Q: What surface does this antibody Fv cover on its target, a YD repeat-containing protein from Pseudomonadota?

A: Mostly neighbouring strands near the target's C-terminus and an acidic turn joining two of them. All structures and outcomes here come from computation, with nothing measured in an assay.

Q: The target is: MAEEPSGTCRYFVTYSGVKLPLRLLNELDASQLENRNTYFRGYFDDQDHLVKLQKIVYSEIEMEHRYTYQSDGRLKHAEIIDAEGEVTAMAFD

The starting Fv is: VH: QVQLVESGGGLVKPGGSLRLSCAASGFTFSDAFMNWVRQAPGKGLEWVGRINPKSHGGTTDHAAPVKGRFAISRDDSENTLYLQMNSLKTEDTAVYYCTTKILTTTGTTTTTDVVWGQGTMVTVSS VL: DIQMTQSPSSLSASVGDRVTITCRAGQSVELFLNWYQQKPGKAPKLLIYAASMLKSGVPSRFSGSGSGTDFTLTISSLQREDFATYYCQQTFKGGSFGGGTKVEIK

Predicted starting complex, target first:
């Protein structure tokens, strides 16, 4: 069984930017999720970096991003997961 | 070395059937999402369909023009992808390619490529 | 099937020109957009994946941009070896292609 991401799980309405990592916007608390068909779930590490992002549509994960960072906080590597679960991997710098 | 080799193309009459094969080597075939793509002579690329690996349900999806007539399958023990084509029409005349995404890891980073076979020609003519 | 509209269908350009090709998806495909180059008699060659990621070994004059529904391939200074047909492909769900853009020497 794969180990769960460390850090904090938080919820958001949307994101901004076309450059990775995406920036999640308009944080939601748990009560606000009950009325939403579409939202984003983000997992953050101890340095408050987003390490996993999931788009949730009707209780299903429609898309997933995974991020790894250099020690200075710059993005090192990303994986993006399509609707069928296939991974695309990207290296930065 | 990653390699995809299509075979089984040929001449067939409208209403006929044909089965294409794609022999794969150089990667873990059982983990791969496999696709068929075709190109009619002088025309653009057209996605035909996809089969997911068993770890993702082994399910298939097809483009609307071929749905119900074509069936994609795989044999993971033989590293082979298949396309069964039934009720063939003249508009199915094309070079048929198999393709897949390949992940390459160097050190701690992984990058992406897409690999294509050489294609096999299918001609549907009376 | 996600409809992909690619424009222009053809263009004529000179060596050194900046060339821009666009691709529009009928619904959001997020970043799941590839660009390919194809020369006559050959299988397509991947240039760009995930909208903007240059495949290893592809010259830096090629670049891609966009997300969601609108995407662009740019060749900053066209070279003789760049005369080919270019295709976009969405890979979010299924794998539909744009209609192609033939780049011809002027």
């Amino acid at each position: 069984m794969a180990e769960e991401p460390s850090g904090t799980c938080r919820y958001f309405v949307t994101y901004s930017g076309v450059k990775l990592p995406l920036r999640l916007l308009n944080e939601l608390d748990a009560s606000q999720l009950e009325n939403r068909n579409t939202y984003f779930r983000g997992y953050f590490d101890d340095q408050d970096h987003l390490v996993k992002l999931q788009k949730i549509v009707y209780s299903e994960i429609e898309m997933e991003h995974r991020y790894t960072y250099q020690s200075d906080g710059r993005l090192k590597h990303a994986e993006i997961i399509d609707a069928e679960g296939e991974v695309t991997a990207m290296a930065f710098d | 070395q990653v390699q995809l080799v299509e075979s089984g193309g040929g001449l067939v009459k409208p209403g006929g059937s044909l089965r294409l094969s794609c022999a794969a080597s150089g990667f873990t075939f059982s983990d791969a999402f496999m696709n068929w793509v075709r190109q009619a002579p002088g025309k653009g690329l057209e996605w035909v369909g996809r089969i997911n690996p068993k770890s993702h349900g082994g399910t298939t999806d097809h483009a609307a023009p071929v749905k119900g007539r074509f069936a994609i399958s795989r044999d993971d023990s033989e590293n082979t992808l298949y396309l069964q084509m039934n009720s063939l029409k003249t508009e199915d005349t094309a070079v048929y390619y198999c393709t897949t995404k390949i992940l390459t890891t160097t050190g701690t980073t992984t990058t992406t490529d897409v690999v294509w076979g050489q294609g096999t020609m299918v001609t549907v003519s009376s | 099937d996600i409809q992909m509209t690619q424009s222009p269908s053809s263009l004529s350009a000179s060596v050194g020109d900046r060339v821009t090709i666009t691709c529009r998806a009928g619904q959001s495909v997020e970043l799941f957009l590839n660009w390919y180059q194809q020369k006559p008699g050959k299988a397509p060659k991947l240039l760009i994946y995930a909208a903007s990621m240059l495949k290893s070994g592809v010259p830096s004059r090629f670049s891609g941009s966009g997300s969601g529904t609108d995407f662009t391939l740019t060749i900053s200074s066209l070279q003789r070896e760049d005369f080919a047909t270019y295709y976009c492909q969405q890979t979010f769900k299924g794998g539909s292609f744009g209609g192609g853009t033939k780049v011809e020497i002027k």

Numbering runs sequentially along each chain. Antibody residues are marked heavy or light, and all others are the target's. Heavy Thr112, in CDR-H3, lies against Thr88 and hydrogen-bonds to the Ala89 backbone. How does heavy p.Thr112Lys rate?

A: Very harmful to binding, most likely. No reliable pose emerges, so new contacts are unknown. A long, charged side chain probably cannot fit where threonine sits close against the strand.

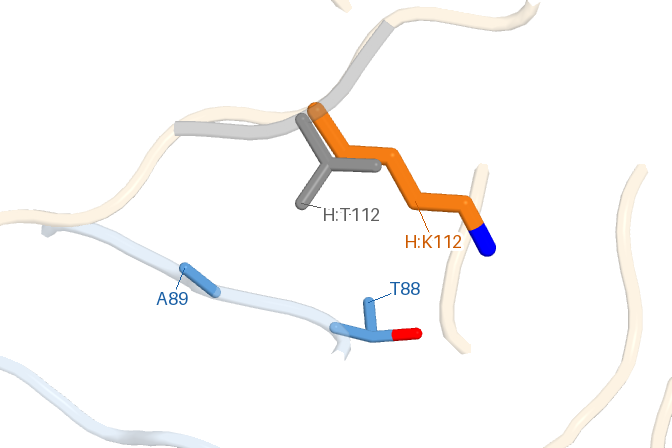
Heavy p.Thr112Lys overlaid on the earlier pose near Thr88 and Ala89, with the old side chain gray, the new one orange and target residues blue. Here and below, any dashes link polar atoms that lie close in one sampled model; the text counts only contacts that most of the models share.

Q: Heavy Lys101, in the same loop, touches Glu86 and hydrogen-bonds to Thr88. What is expected of heavy p.Lys101Tyr?

A: Binding is likely comparable, so the starting design remains the incumbent. Tyrosine keeps the Glu86 contact without the Thr88 bond, and light Glu30 loses its salt bridge to target Lys55. Packing by the ring may offset these losses.

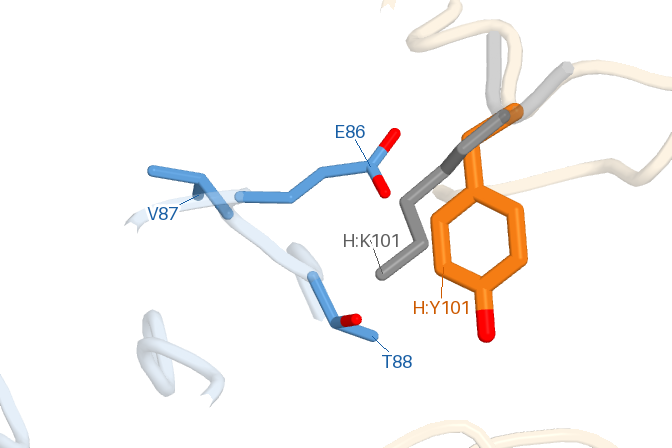
Heavy p.Lys101Tyr beside Glu86, Val87 and Thr88.

Q: Light Glu30, in CDR-L1, has that salt bridge and also touches Met63. Is light p.Glu30Met an improvement or a regression?

A: Neither; it is predicted to perform on par and is not kept. Methionine leaves both partners for Tyr15, while light Lys93 gains a salt bridge with Glu62. The exchanges seem to cancel, suggesting that the original bridge is dispensable.

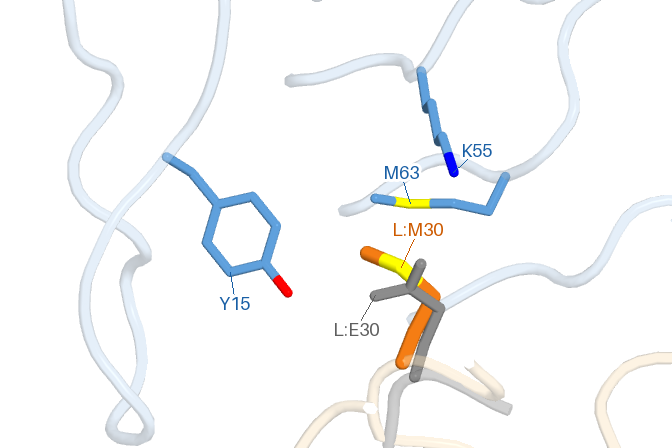
Light p.Glu30Met with the target's Tyr15, Lys55 and Met63.

Q: The light chain has its own Lys55, in CDR-L2, with no lasting target contact. How would you rate light p.Lys55Leu?

A: Beneficial, most likely, and it becomes the incumbent. Leucine makes no lasting contact either. Elsewhere, heavy Lys101 gains a hydrogen bond to the Val87 backbone, heavy Phe33 leaves Gly85, and light Glu30 loses its bridge to target Lys55. Any benefit is presumably indirect, and the contacts do not really explain it.

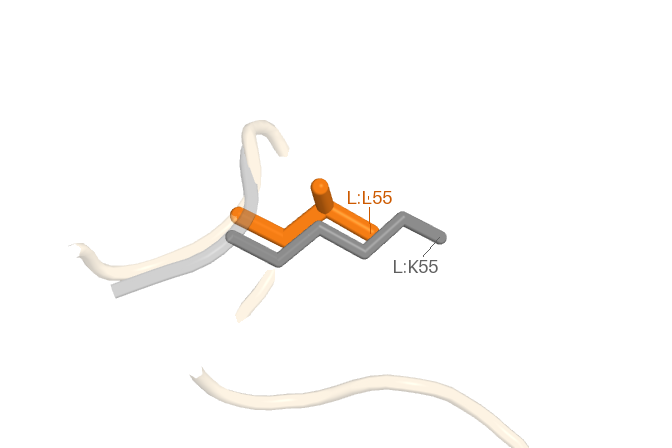
Light p.Lys55Leu, with no target residue near enough to draw.

Q: Heavy Leu103, in CDR-H3, rests on Val87. What is the expected outcome of heavy p.Leu103Asp?

A: Likely much impaired relative to the incumbent. Aspartate only grazes Val87, Thr88 and Ala89. Heavy Thr108 and heavy Thr109 let go of Lys76, and heavy Phe33 of Glu84. Putting a charge in place of a hydrophobic contact appears to loosen the loop's wider hold.

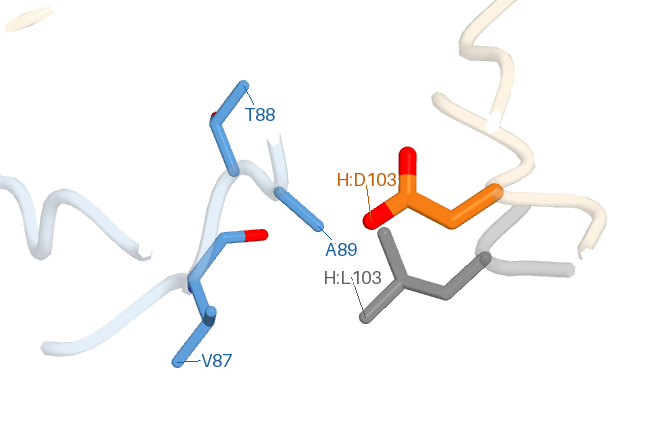
Heavy p.Leu103Asp next to Val87, Thr88 and Ala89.

Q: In the incumbent, heavy Lys101 forms a salt bridge with Glu86 and hydrogen-bonds to Thr88 and the Val87 backbone. Does heavy p.Lys101Trp improve on that or regress?

A: A large predicted regression, with no dependable placement of the antibody. Tyrosine was tolerated here, though in the starting design, so losing the charge is probably not the whole story. Tryptophan's double ring may simply be too bulky.

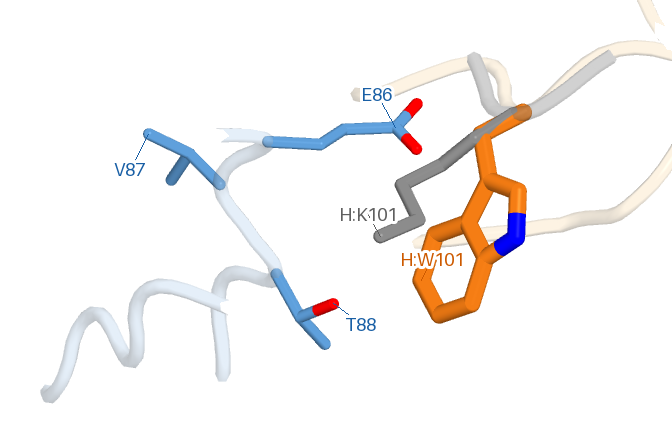
Heavy p.Lys101Trp overlaid on the earlier pose near Glu86, Val87 and Thr88.

Q: Light Phe32, in CDR-L1, covers Ile80, Ile81 and Asp82. Your rating for light p.Phe32Asp?

A: Strongly harmful, most likely, and the complex cannot be modelled with confidence. The replacement takes a broad nonpolar ring away from the isoleucines and would put a negative charge near Asp82; either could be costly.

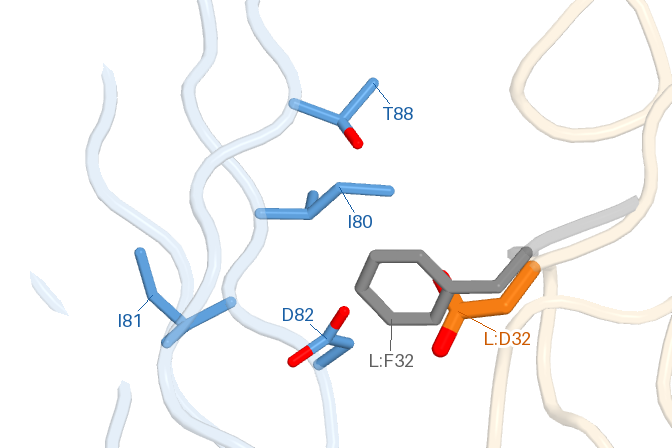
Light p.Phe32Asp overlaid on the earlier pose near Ile80, Ile81, Asp82 and Thr88.

Q: Light Glu30 now touches only Met63. What do you expect from light p.Glu30Gln?

A: Likely improved binding, making this the new incumbent, with light Leu55 retained. Glutamine keeps the Met63 contact and adds a hydrogen bond to the Glu62 backbone. Its amide has glutamate's reach but can donate a hydrogen bond, as neither glutamate nor methionine can. Shedding a negative charge near Glu62 may also help.

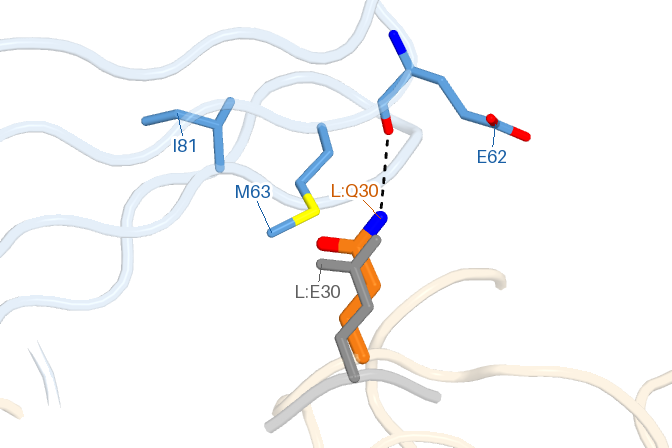
Light p.Glu30Gln with Glu62, Met63 and Ile81.

Q: Light Tyr49, a framework residue, lies across Thr88 and Met90 and hydrogen-bonds to the Ala89 backbone. Is light p.Tyr49Lys a step forward or back?

A: A long step back in the prediction, which yields no trustworthy pose. Tyrosine offers a flat packing surface and a well-placed hydroxyl together, and a flexible, charged lysine probably reproduces neither.

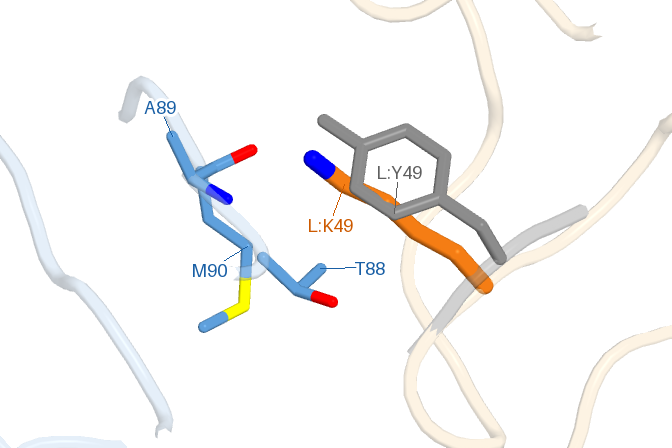
Light p.Tyr49Lys overlaid on the earlier pose near Thr88, Ala89 and Met90.

Q: Light Phe92, in CDR-L3, now sits against Asp82 and Ala83, with a backbone-to-backbone hydrogen bond to Ala83. How does light p.Phe92Trp rate?

A: Neutral, most likely, so the incumbent stays. Tryptophan makes the same contacts. The hydrogen bond uses no side-chain atoms, and the larger ring apparently finds room but nothing extra to hold.

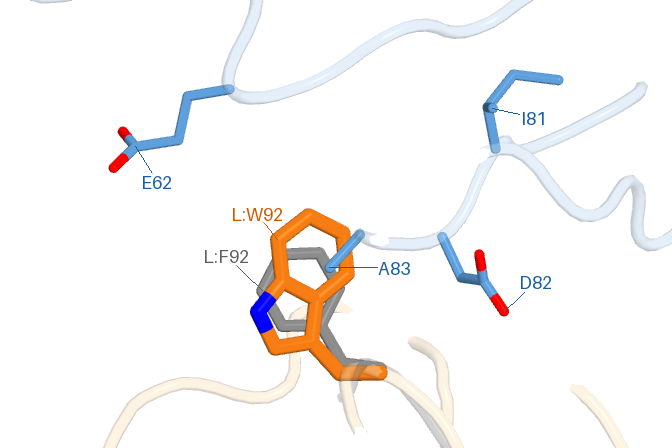
Light p.Phe92Trp with Glu62, Ile81, Asp82 and Ala83.

Q: Light Gln30 bonds to the Glu62 backbone and touches Met63. What is the outlook for light p.Gln30Arg?

A: Likely severely impaired binding. The pose shifts, and arginine only brushes Glu62, Met63, Ile81, Asp82, Ala83 and Gly85. A positive charge might seem suited to this acidic area, but arginine is probably too long to bond where glutamine does.

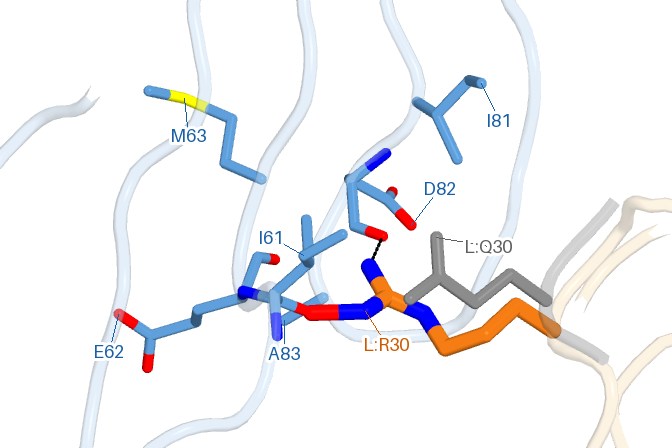
Light p.Gln30Arg, with both designs superimposed, near Ile61, Glu62, Met63, Ile81, Asp82 and Ala83.

Q: Heavy Thr110, in CDR-H3, hydrogen-bonds to His77 through its backbone and touches His77 and Ala89. Is heavy p.Thr110Ile better or worse?

A: Neither; predicted binding is on par, and threonine stays. Isoleucine preserves the backbone bond, though the packing goes and heavy Leu103 slips off Val87. The main chain seems to matter most here. It also suggests that losing the Val87 contact alone cannot explain the cost of aspartate at heavy position 103.

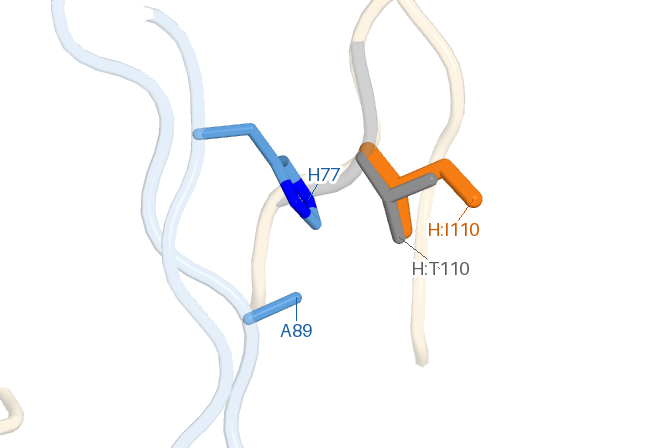
Heavy p.Thr110Ile beside His77 and Ala89.

Q: Back at light Gln30, with its Glu62 backbone bond and Met63 contact, how would you rate light p.Gln30Asp?

A: Harmful, most likely. Aspartate keeps Met63 but bonds to His65 instead of Glu62. Heavy Arg50 loses a salt bridge to Glu86, and heavy Thr109 takes over packing against His77 from heavy Thr110, which gains a backbone bond with Met90. Light Phe92 picks up Glu62. These gains evidently fall short, perhaps because a shorter, negative side chain cannot replace the amide's bond.

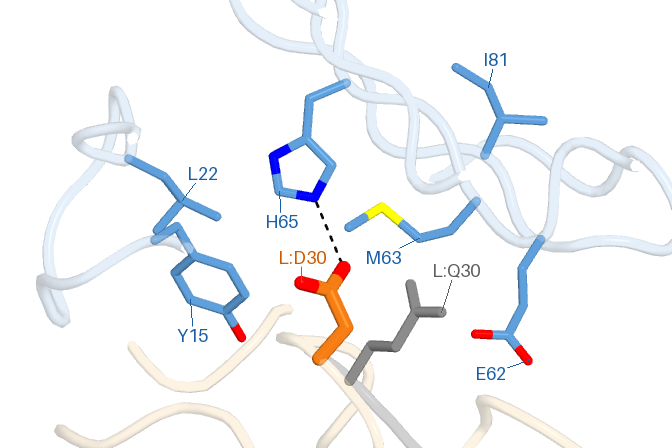
Light p.Gln30Asp with Tyr15, Leu22, Glu62, Met63, His65 and Ile81.

Q: Heavy Phe33, in CDR-H1, lies against Glu84 and Glu86. What is expected of heavy p.Phe33Ile?

A: Likely far weaker binding than the incumbent's. Isoleucine reaches only Glu86. Heavy Arg50 loses its salt bridges to Asp82 and Glu86, and heavy Asn52 its hydrogen bond to Glu84. The flat ring may hold the acidic turn in position for those polar partners.

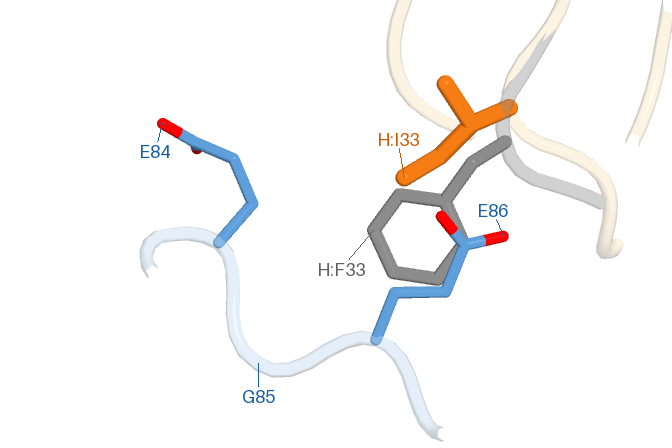
Heavy p.Phe33Ile beside Glu84, Gly85 and Glu86.

Q: Heavy Arg50, in CDR-H2, makes those bridges and also touches Glu84. Is heavy p.Arg50Ser an improvement or a regression?

A: A large regression, as modelled. Serine has no persistent contact with the target. Short and uncharged, it presumably leaves the clustered carboxylates without their main counter-charge.

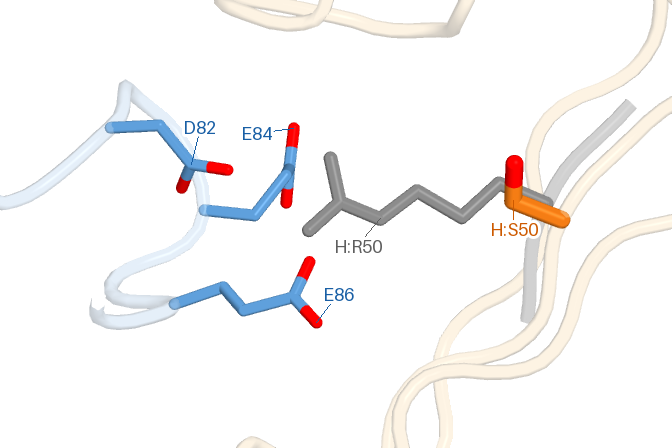
Heavy p.Arg50Ser facing Asp82, Glu84 and Glu86.

Q: Light Phe32 still covers Ile80, Ile81 and Asp82. How does light p.Phe32Val rate?

A: Very harmful, most likely. Valine only skims Ile80 and Thr88. Heavy Thr109 gains contact with His77, but heavy Arg50 loses its bridges and light Phe92 its backbone bond to Ala83. Since aspartate also does poorly here, the ring's size and shape seem to be needed, beyond a merely nonpolar surface.

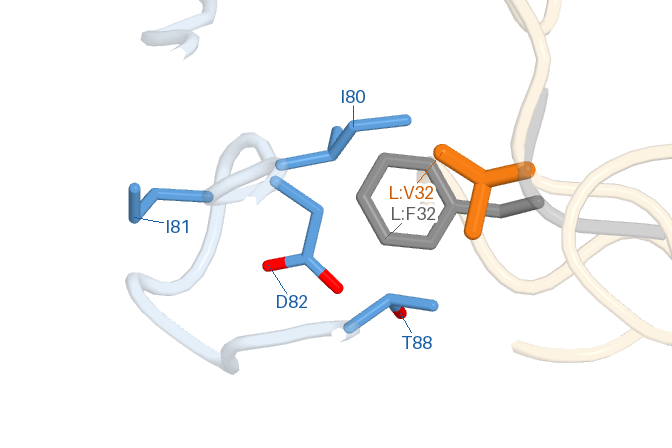
Light p.Phe32Val with Ile80, Ile81, Asp82 and Thr88.

Q: Which design comes out best overall?

A: The one carrying light p.Glu30Gln/p.Lys55Leu, with the heavy chain unchanged. It is predicted to bind far better than the start, with a confidently modelled interface.

Its sequence is: VH: QVQLVESGGGLVKPGGSLRLSCAASGFTFSDAFMNWVRQAPGKGLEWVGRINPKSHGGTTDHAAPVKGRFAISRDDSENTLYLQMNSLKTEDTAVYYCTTKILTTTGTTTTTDVVWGQGTMVTVSS VL: DIQMTQSPSSLSASVGDRVTITCRAGQSVQLFLNWYQQKPGKAPKLLIYAASMLLSGVPSRFSGSGSGTDFTLTISSLQREDFATYYCQQTFKGGSFGGGTKVEIK

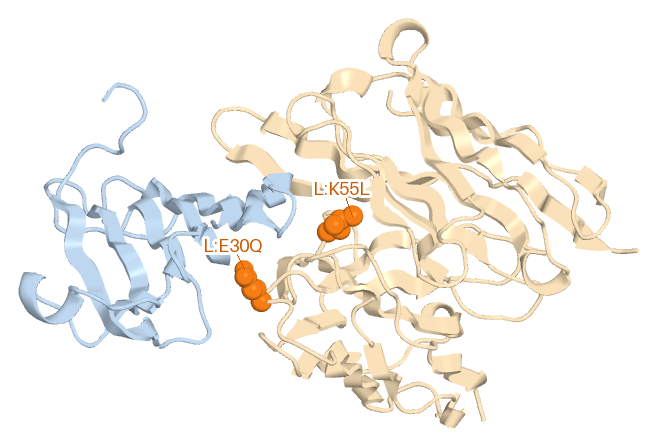
The final complex, with the target pale blue, the antibody pale orange and the side chains that differ from the start as orange spheres.

Q: What does this target want from a binder?

A: At the acidic turn, the predictions favor a long positive side chain, heavy Arg50, spanning Asp82 and Glu86, with aromatic heavy Phe33 alongside. On the strands, they favor light Phe32 over Ile80 to Asp82, light Tyr49 over Thr88 to Met90, compact heavy Thr112 by Ala89, and nonpolar heavy Leu103 near Val87. They also favor a neutral amide at light position 30, bonding to the Glu62 backbone, and leucine at light 55, for reasons that remain unclear.

There is some latitude where the backbone makes the bond, at light 92 and heavy 110, and heavy 101 accepts tyrosine in the starting design. The predictions argue against shrinking the rings at light 32 and heavy 33, removing the arginine at heavy 50, or putting tryptophan at heavy 101. They also disfavor charged side chains at light 30, 32 and 49 and at heavy 103 and 112, even positive ones against this acidic target.